Student: The target is serine acetyltransferase from Kocuria turfanensis: MYVMMLLYRAQHEFQTENSSRGCVAICQIMQNVLVYYPRHIELPFSTVVGVGLRLPHPKNITVNSSARIGTSCTIYHNVTIGALEGDANAAPTIQDDVIIGTGAVVLGPVTIGSGAQVGANAVVTRDVPAGATVIGTNHLLRK

The starting minibinder is: GPHHFIKRIAKKRRKRRLERKIKKLFRLMLKVARKLDRIFDKYDRKMERSKPKDKKRLRKEMRRDIKKVIKKYMKRLMRLVKEINEEIELLQ

Here is the predicted structure of the unmutated complex.
């Protein structure tokens, strides 16, 4: 969002001083390339990410810069992959072919094994074996 | 206390660095815009002097020239975006 807001302001400044076709074109190109940013996605360029990452709903996703993400992973919206407070070097390792469901939170120096599935709204603070499924649970409190 | 003072100075220095990187990005965008304007002007003049049958070819050539400029500068543009994103993360 912050970089996108600055681009909007730069476009207005360009248009105030000179609204050339070149200024419009580069602003449009940068806005298209940065569509990811205005969707509240924090995926630092320094994060190690394997080929084939899919973001079916690219919105509200936060990934710590020290996290590692393997190949062919799928990360849904409203997901946090973060380091533990006070230890920026303790970030998750997501292996290959992992699916992380909407609203899931993966925290700390944990490994999510290849082919694992992290269910919607699960809070993961321990290693998940390869192929395993971690789920959130629903409890019926009233009828 | 002295720890709060040190953190405040470090945060202020990071904000200044972020501002310089953003200004650098805007200057690079303007440089690219001026190169694109030269391409637009070039092909506007060529099309004024061209026969109707040549206009499709000239538009194709113009798009090719535009793509070359974008390809040449896109890595530098994206590197600055990456650096800006990293500076924003440090301010959290």

Tutor: All structures and binding outcomes here come from computation, not measurement.

Student: Do the binder substitutions L30I and L77D reduce binding?

Tutor: No, predicted binding holds. I30 meets target F14 as leucine did, while D77 gives up a contact with target M30. The pose shifts and binder L25 reaches that methionine, perhaps compensating. The starting design stays the parent, the design each new round builds on.

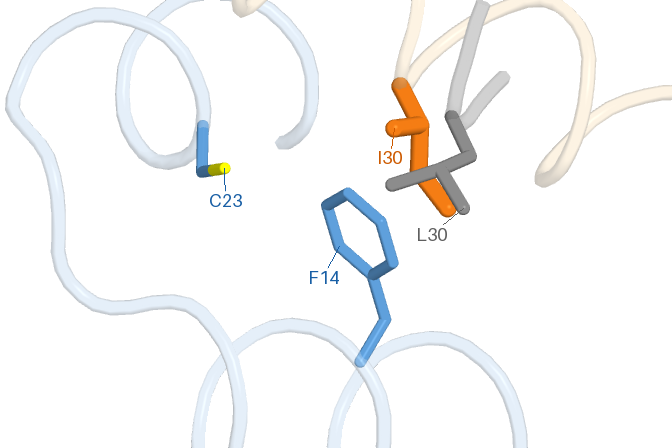
L30I beside target F14 and C23, with the old side chain gray, the new one orange and target residues blue. In every panel, a dashed line is a polar contact in that particular model; some don't hold up in repeat predictions, and the text doesn't count them.

Student: How do F40E and V81D alter recognition?

Tutor: Predicted recognition worsens. Binder F40 lay against target R21 and G22, and binder V81 against target L34. The variant cannot be placed reliably; charging two hydrophobic contacts is a plausible cause.

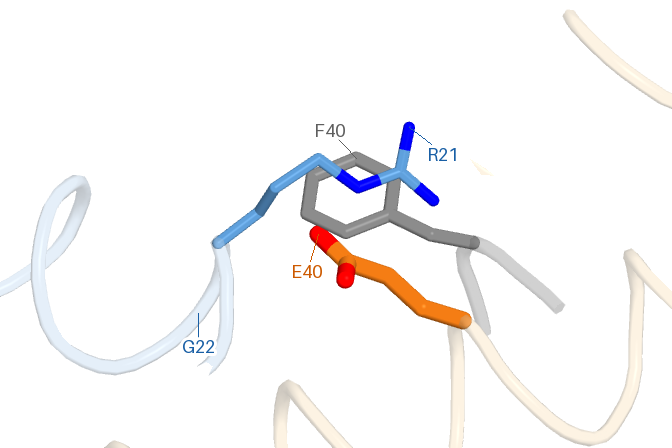
F40E with target R21 and G22.

Student: Would the F40K, K82L variant bind better or worse than the parent?

Tutor: Worse, as modelled, again without a dependable pose. Binder K82 had no lasting target contact, so I suspect position 40, where lysine replaces a ring with a positive charge near target R21.

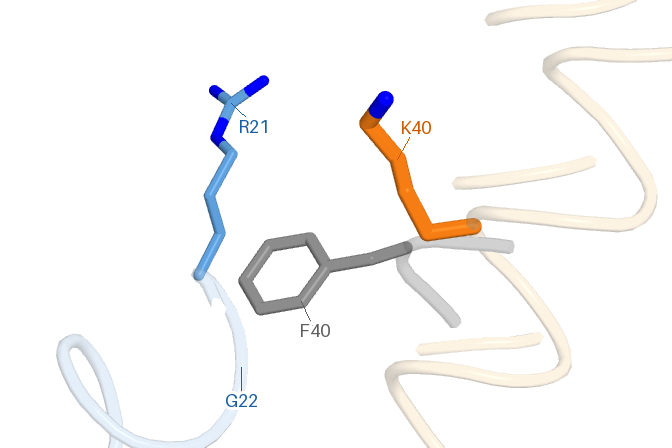
F40K with target R21 and G22.

Student: Does the L36Y, D37S variant bind less or more avidly?

Tutor: Less avidly, by prediction, and its placement is uncertain. Binder D37 hydrogen-bonded to target S20 and the G22 backbone, which serine may be too short to reach. Tyrosine might also crowd target G22, A25 and I26, which L36 only grazed.

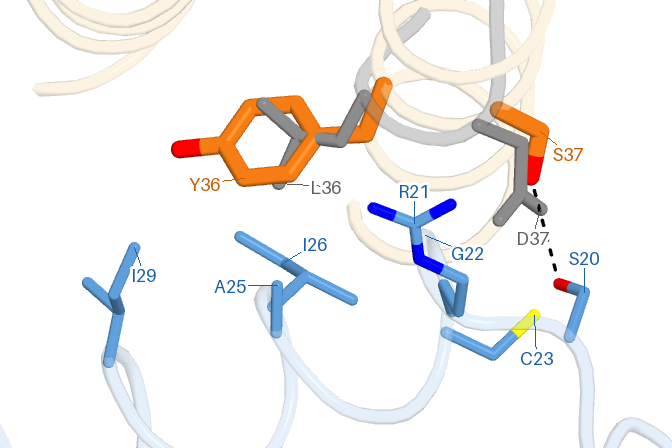
L36Y and D37S near target S20, G22, A25 and I26.

Student: Do F26L and N85E reduce binding?

Tutor: No, predicted binding increases greatly. Binder position 26 trades target A10 for F14, and E85 meets target V3, probably through its carbon stem, where asparagine had no stable contact. Binder M29 also gains target Q11, and binder I88 gains target L6. Neither substitution can take sole credit; both enter the parent.

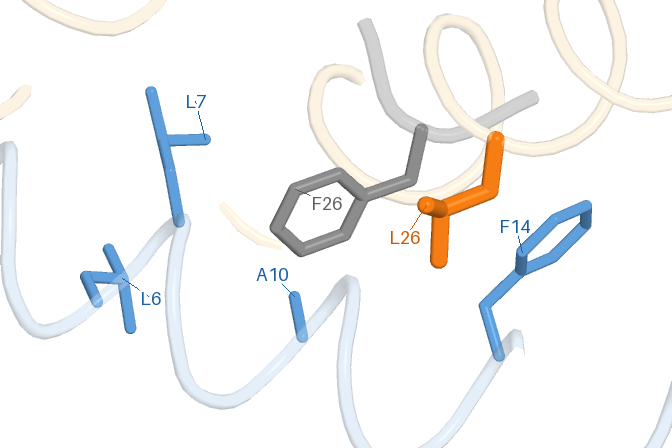
F26L with target L6, L7, A10 and F14.

Student: How do L36D and L77H alter recognition?

Tutor: Predicted recognition worsens sharply, leaving no trustworthy pose. Binder L77 rested on target M30, and L36 skimmed target G22, A25 and I26. Since position 77 earlier tolerated aspartate, charge beside that nonpolar patch at 36 may be the problem, though histidine could contribute.

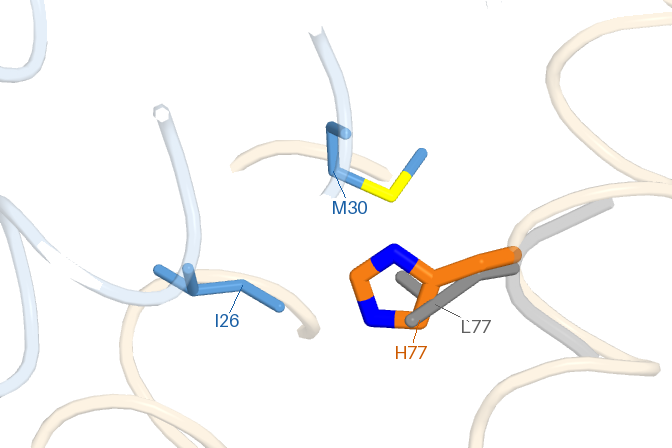
L77H, overlaid on the parent's pose, with target I26 and M30.

Student: Would D41Y with I88L bind better or worse?

Tutor: Neither; the prediction is about the same. Binder D41 only brushed target R21, and tyrosine finds no regular partner. L88 keeps target V3 and L6 and adds Y2, a conservative exchange that leaves the parent in place.

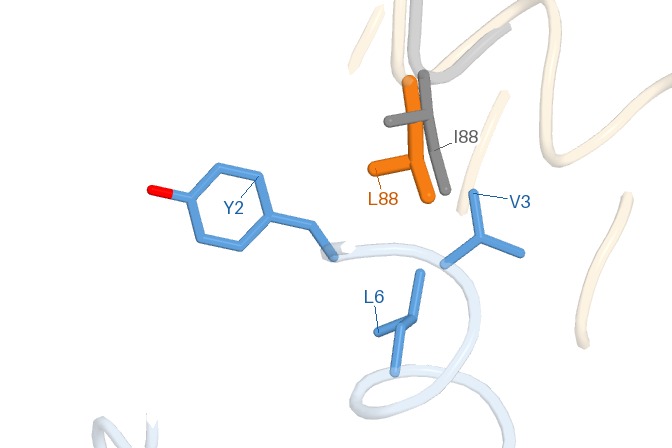
I88L with target Y2, V3 and L6.

Student: Is the V81I, I88E variant less or more avid?

Tutor: Less avid, as computed. I81 keeps target L34 and adds L7 and M30, but E88 loses target L6, lying against Y2 and V3. Charge at that hydrophobic patch may outweigh the added contacts.

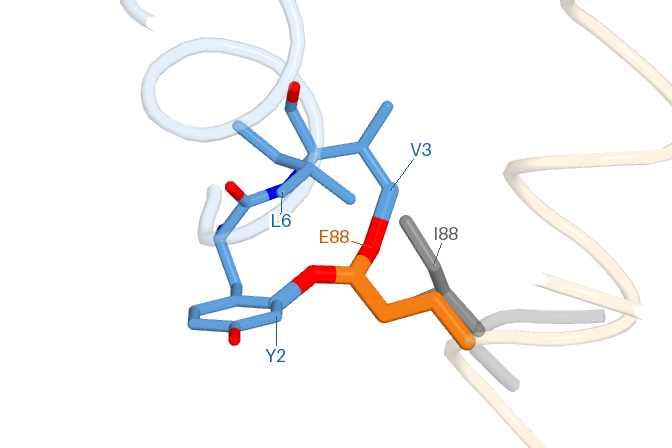
I88E with target Y2, V3 and L6.

Student: Do L25Y and D41N reduce binding?

Tutor: No, they increase predicted binding, and both are carried forward. Binder L25 hardly reached target L7; tyrosine lies against L7 and Q11 and hydrogen-bonds to Q11. Binder M74 takes over target M30 from binder M29. N41 has no persistent contact, so tyrosine is the likelier contributor.

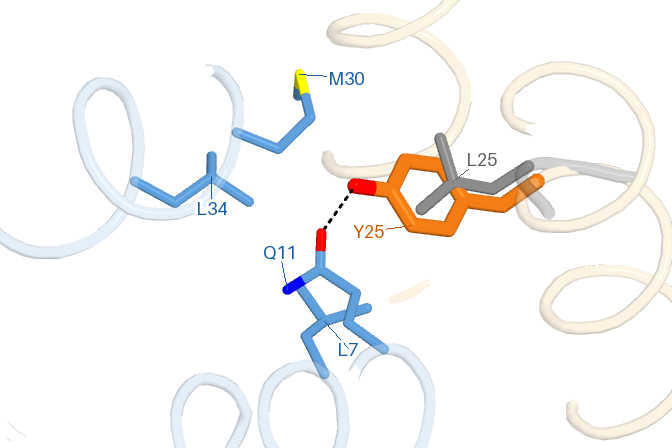
L25Y with target L7, Q11, M30 and L34.

Student: How do A33G and E87V alter recognition?

Tutor: Predicted recognition improves, and this becomes the parent. Binder A33 sat against target G22 and C23, which glycine only skims, while binder L36 now settles onto G22. Position 87 has no regular target contact either way. Removing a methyl may allow a closer fit, but the contacts don't clearly explain the gain.

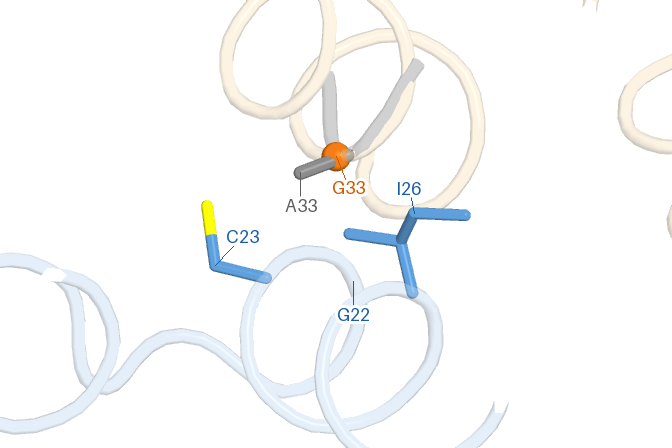
A33G with target G22, C23 and I26.

Student: Would Y25F with L26V bind better or worse?

Tutor: Far worse, by prediction. In the parent, Y25 bonds to target Q11 and touches target M30. Phenylalanine lacks the hydroxyl and lies against target V3, L6 and L7 instead. The shorter V26 loses target A10 and F14, and binder M29 loses Q11 and F14, suggesting this whole region loosens.

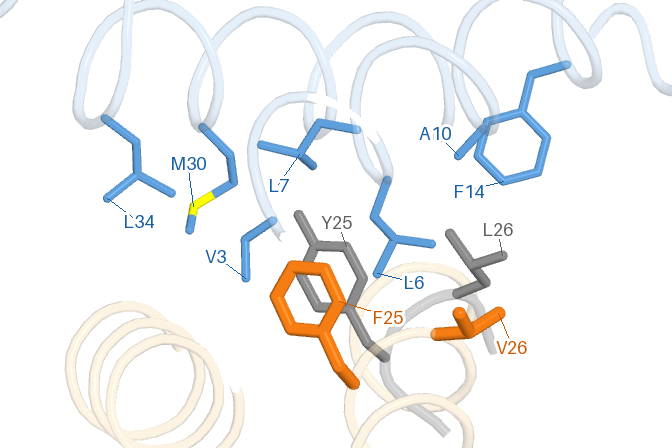
Y25F and L26V near target V3, L6, L7, A10 and F14.

Student: Does the Y25E, I84V variant bind less or more avidly?

Tutor: Much less avidly, as modelled. E25 still hydrogen-bonds to target Q11 but loses target M30, and binder M29 loses target I26. V84 meets target L7, which isoleucine only grazed. The hydrogen bond alone seems insufficient; the ring probably matters too.

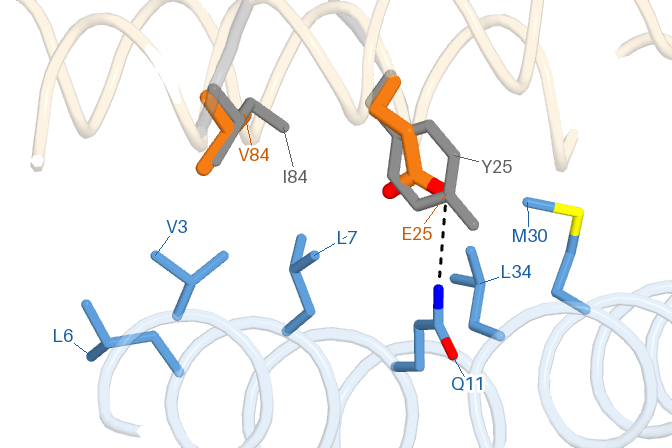
Y25E and I84V near target L7, Q11 and M30.

Student: Do V32S and D44E reduce binding?

Tutor: No, predicted binding holds, so the parent stays. S32 retains only a light touch on target I26, and E44 drops the salt bridge D44 made with target R21. Neither contact appears essential.

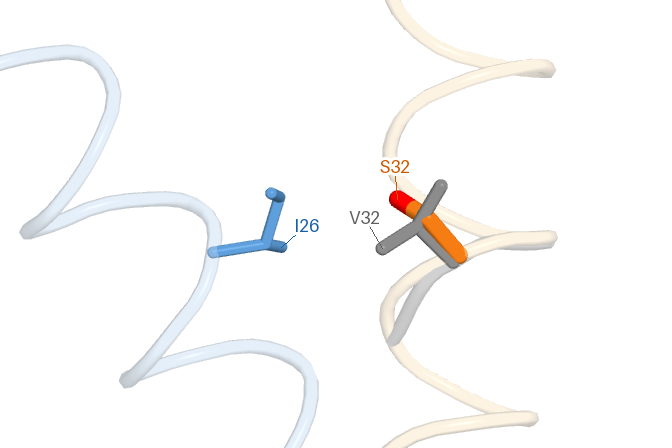
V32S with target I26.

Student: How do L26M and F40I alter recognition?

Tutor: Predicted recognition is essentially unchanged, and neither is kept. Binder M26 reaches target A10 and F14 just as leucine does. I40 keeps target R21 but loses G22 and A25. Both remain hydrophobic, which may be enough.

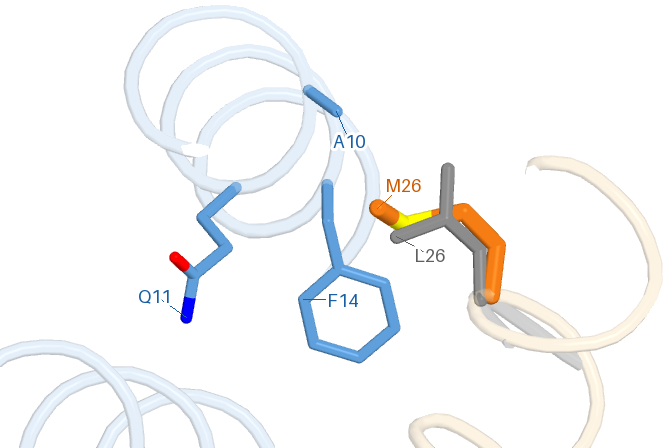
L26M with target A10, Q11 and F14.

Student: Would L18S with Y25I bind better or worse?

Tutor: Worse, according to the prediction. Binder L18 lay against target L6, a contact the small, polar serine loses. I25 gives up the hydrogen bond to target Q11 and the contact with target M30, only brushing L7. Either loss could be responsible.

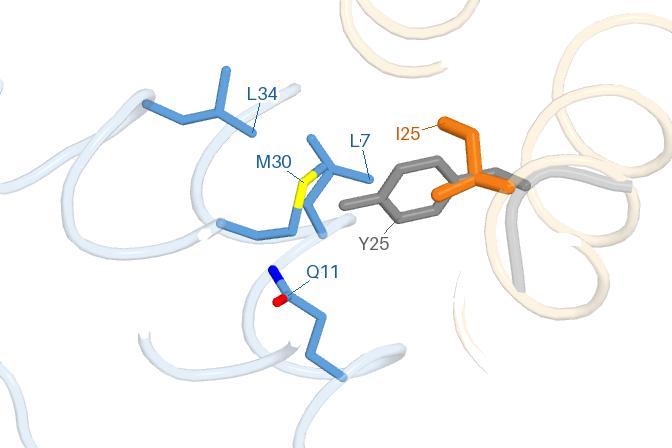
Y25I with target L7, Q11, M30 and L34.

Student: Is the F40M, I84M variant less or more avid?

Tutor: About equally avid, as computed, so the parent stands. M40 keeps target R21 and G22 but loses A25, M84 reaches target L7, and binder N41 gains a hydrogen bond to R21. Position 40 apparently needs no aromatic ring.

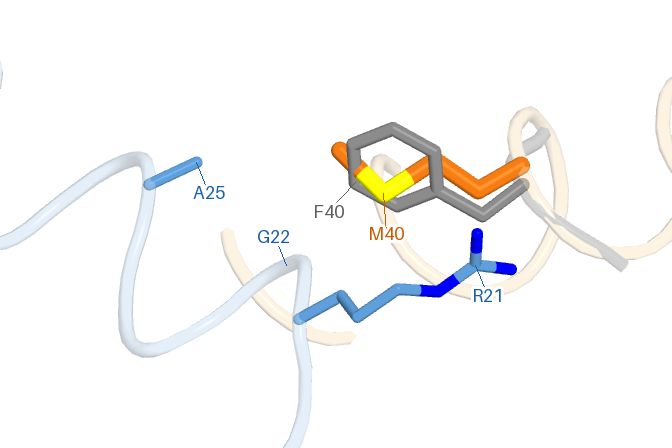
F40M with target R21, G22 and A25.

Student: Do D37E and E85D reduce binding?

Tutor: Yes, predicted binding falls. The longer E37 bonds to the backbone of target R21 and G22 but loses S20, while D85 still touches target V3. Aspartate's reach may suit that loop better, though the shortening at 85 could also count.

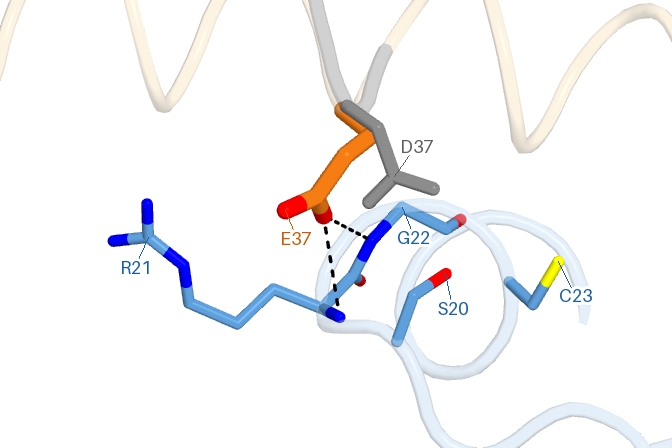
D37E with target S20, R21, G22 and C23.

Student: Which design is best overall?

Tutor: The one carrying L25Y, F26L, A33G, D41N, N85E and E87V. It is predicted to bind far better than the start, with a confidently modelled interface: GPHHFIKRIAKKRRKRRLERKIKKYLRLMLKVGRKLDRIFNKYDRKMERSKPKDKKRLRKEMRRDIKKVIKKYMKRLMRLVKEIEEVIELLQ

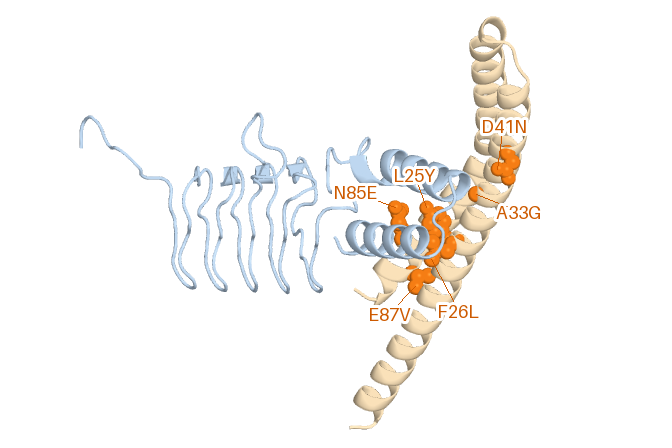
The final complex, with the target pale blue, the binder pale orange and side chains changed from the start as orange spheres.

Student: What does this target want from a binder?

Tutor: The predictions favor two helices covering a largely hydrophobic face, though paired substitutions make each preference an inference. On the binder's first helix, L18 and I22 cover target L6, while M29 spans target Q11, F14, I26 and C27. They favor tyrosine at 25, offering both a ring and a hydrogen bond to target Q11, and leucine or methionine at 26 against target A10 and F14.

Near target S20 to G22, they favor glycine at binder position 33, leucine at 36, aspartate at 37 for its hydrogen bonds, and phenylalanine, isoleucine or methionine at 40. On the second helix, hydrophobic residues at 74, 77, 78 and 81 cover target M30, V33 and L34, with glutamate at 85 and isoleucine or leucine at 88 by target V3.

Binder positions 32, 41 and 44 look tolerant. The predictions argue against charge at 36, 40, 81 or 88, valine at 26, serine at 18, and replacing Y25 or D37.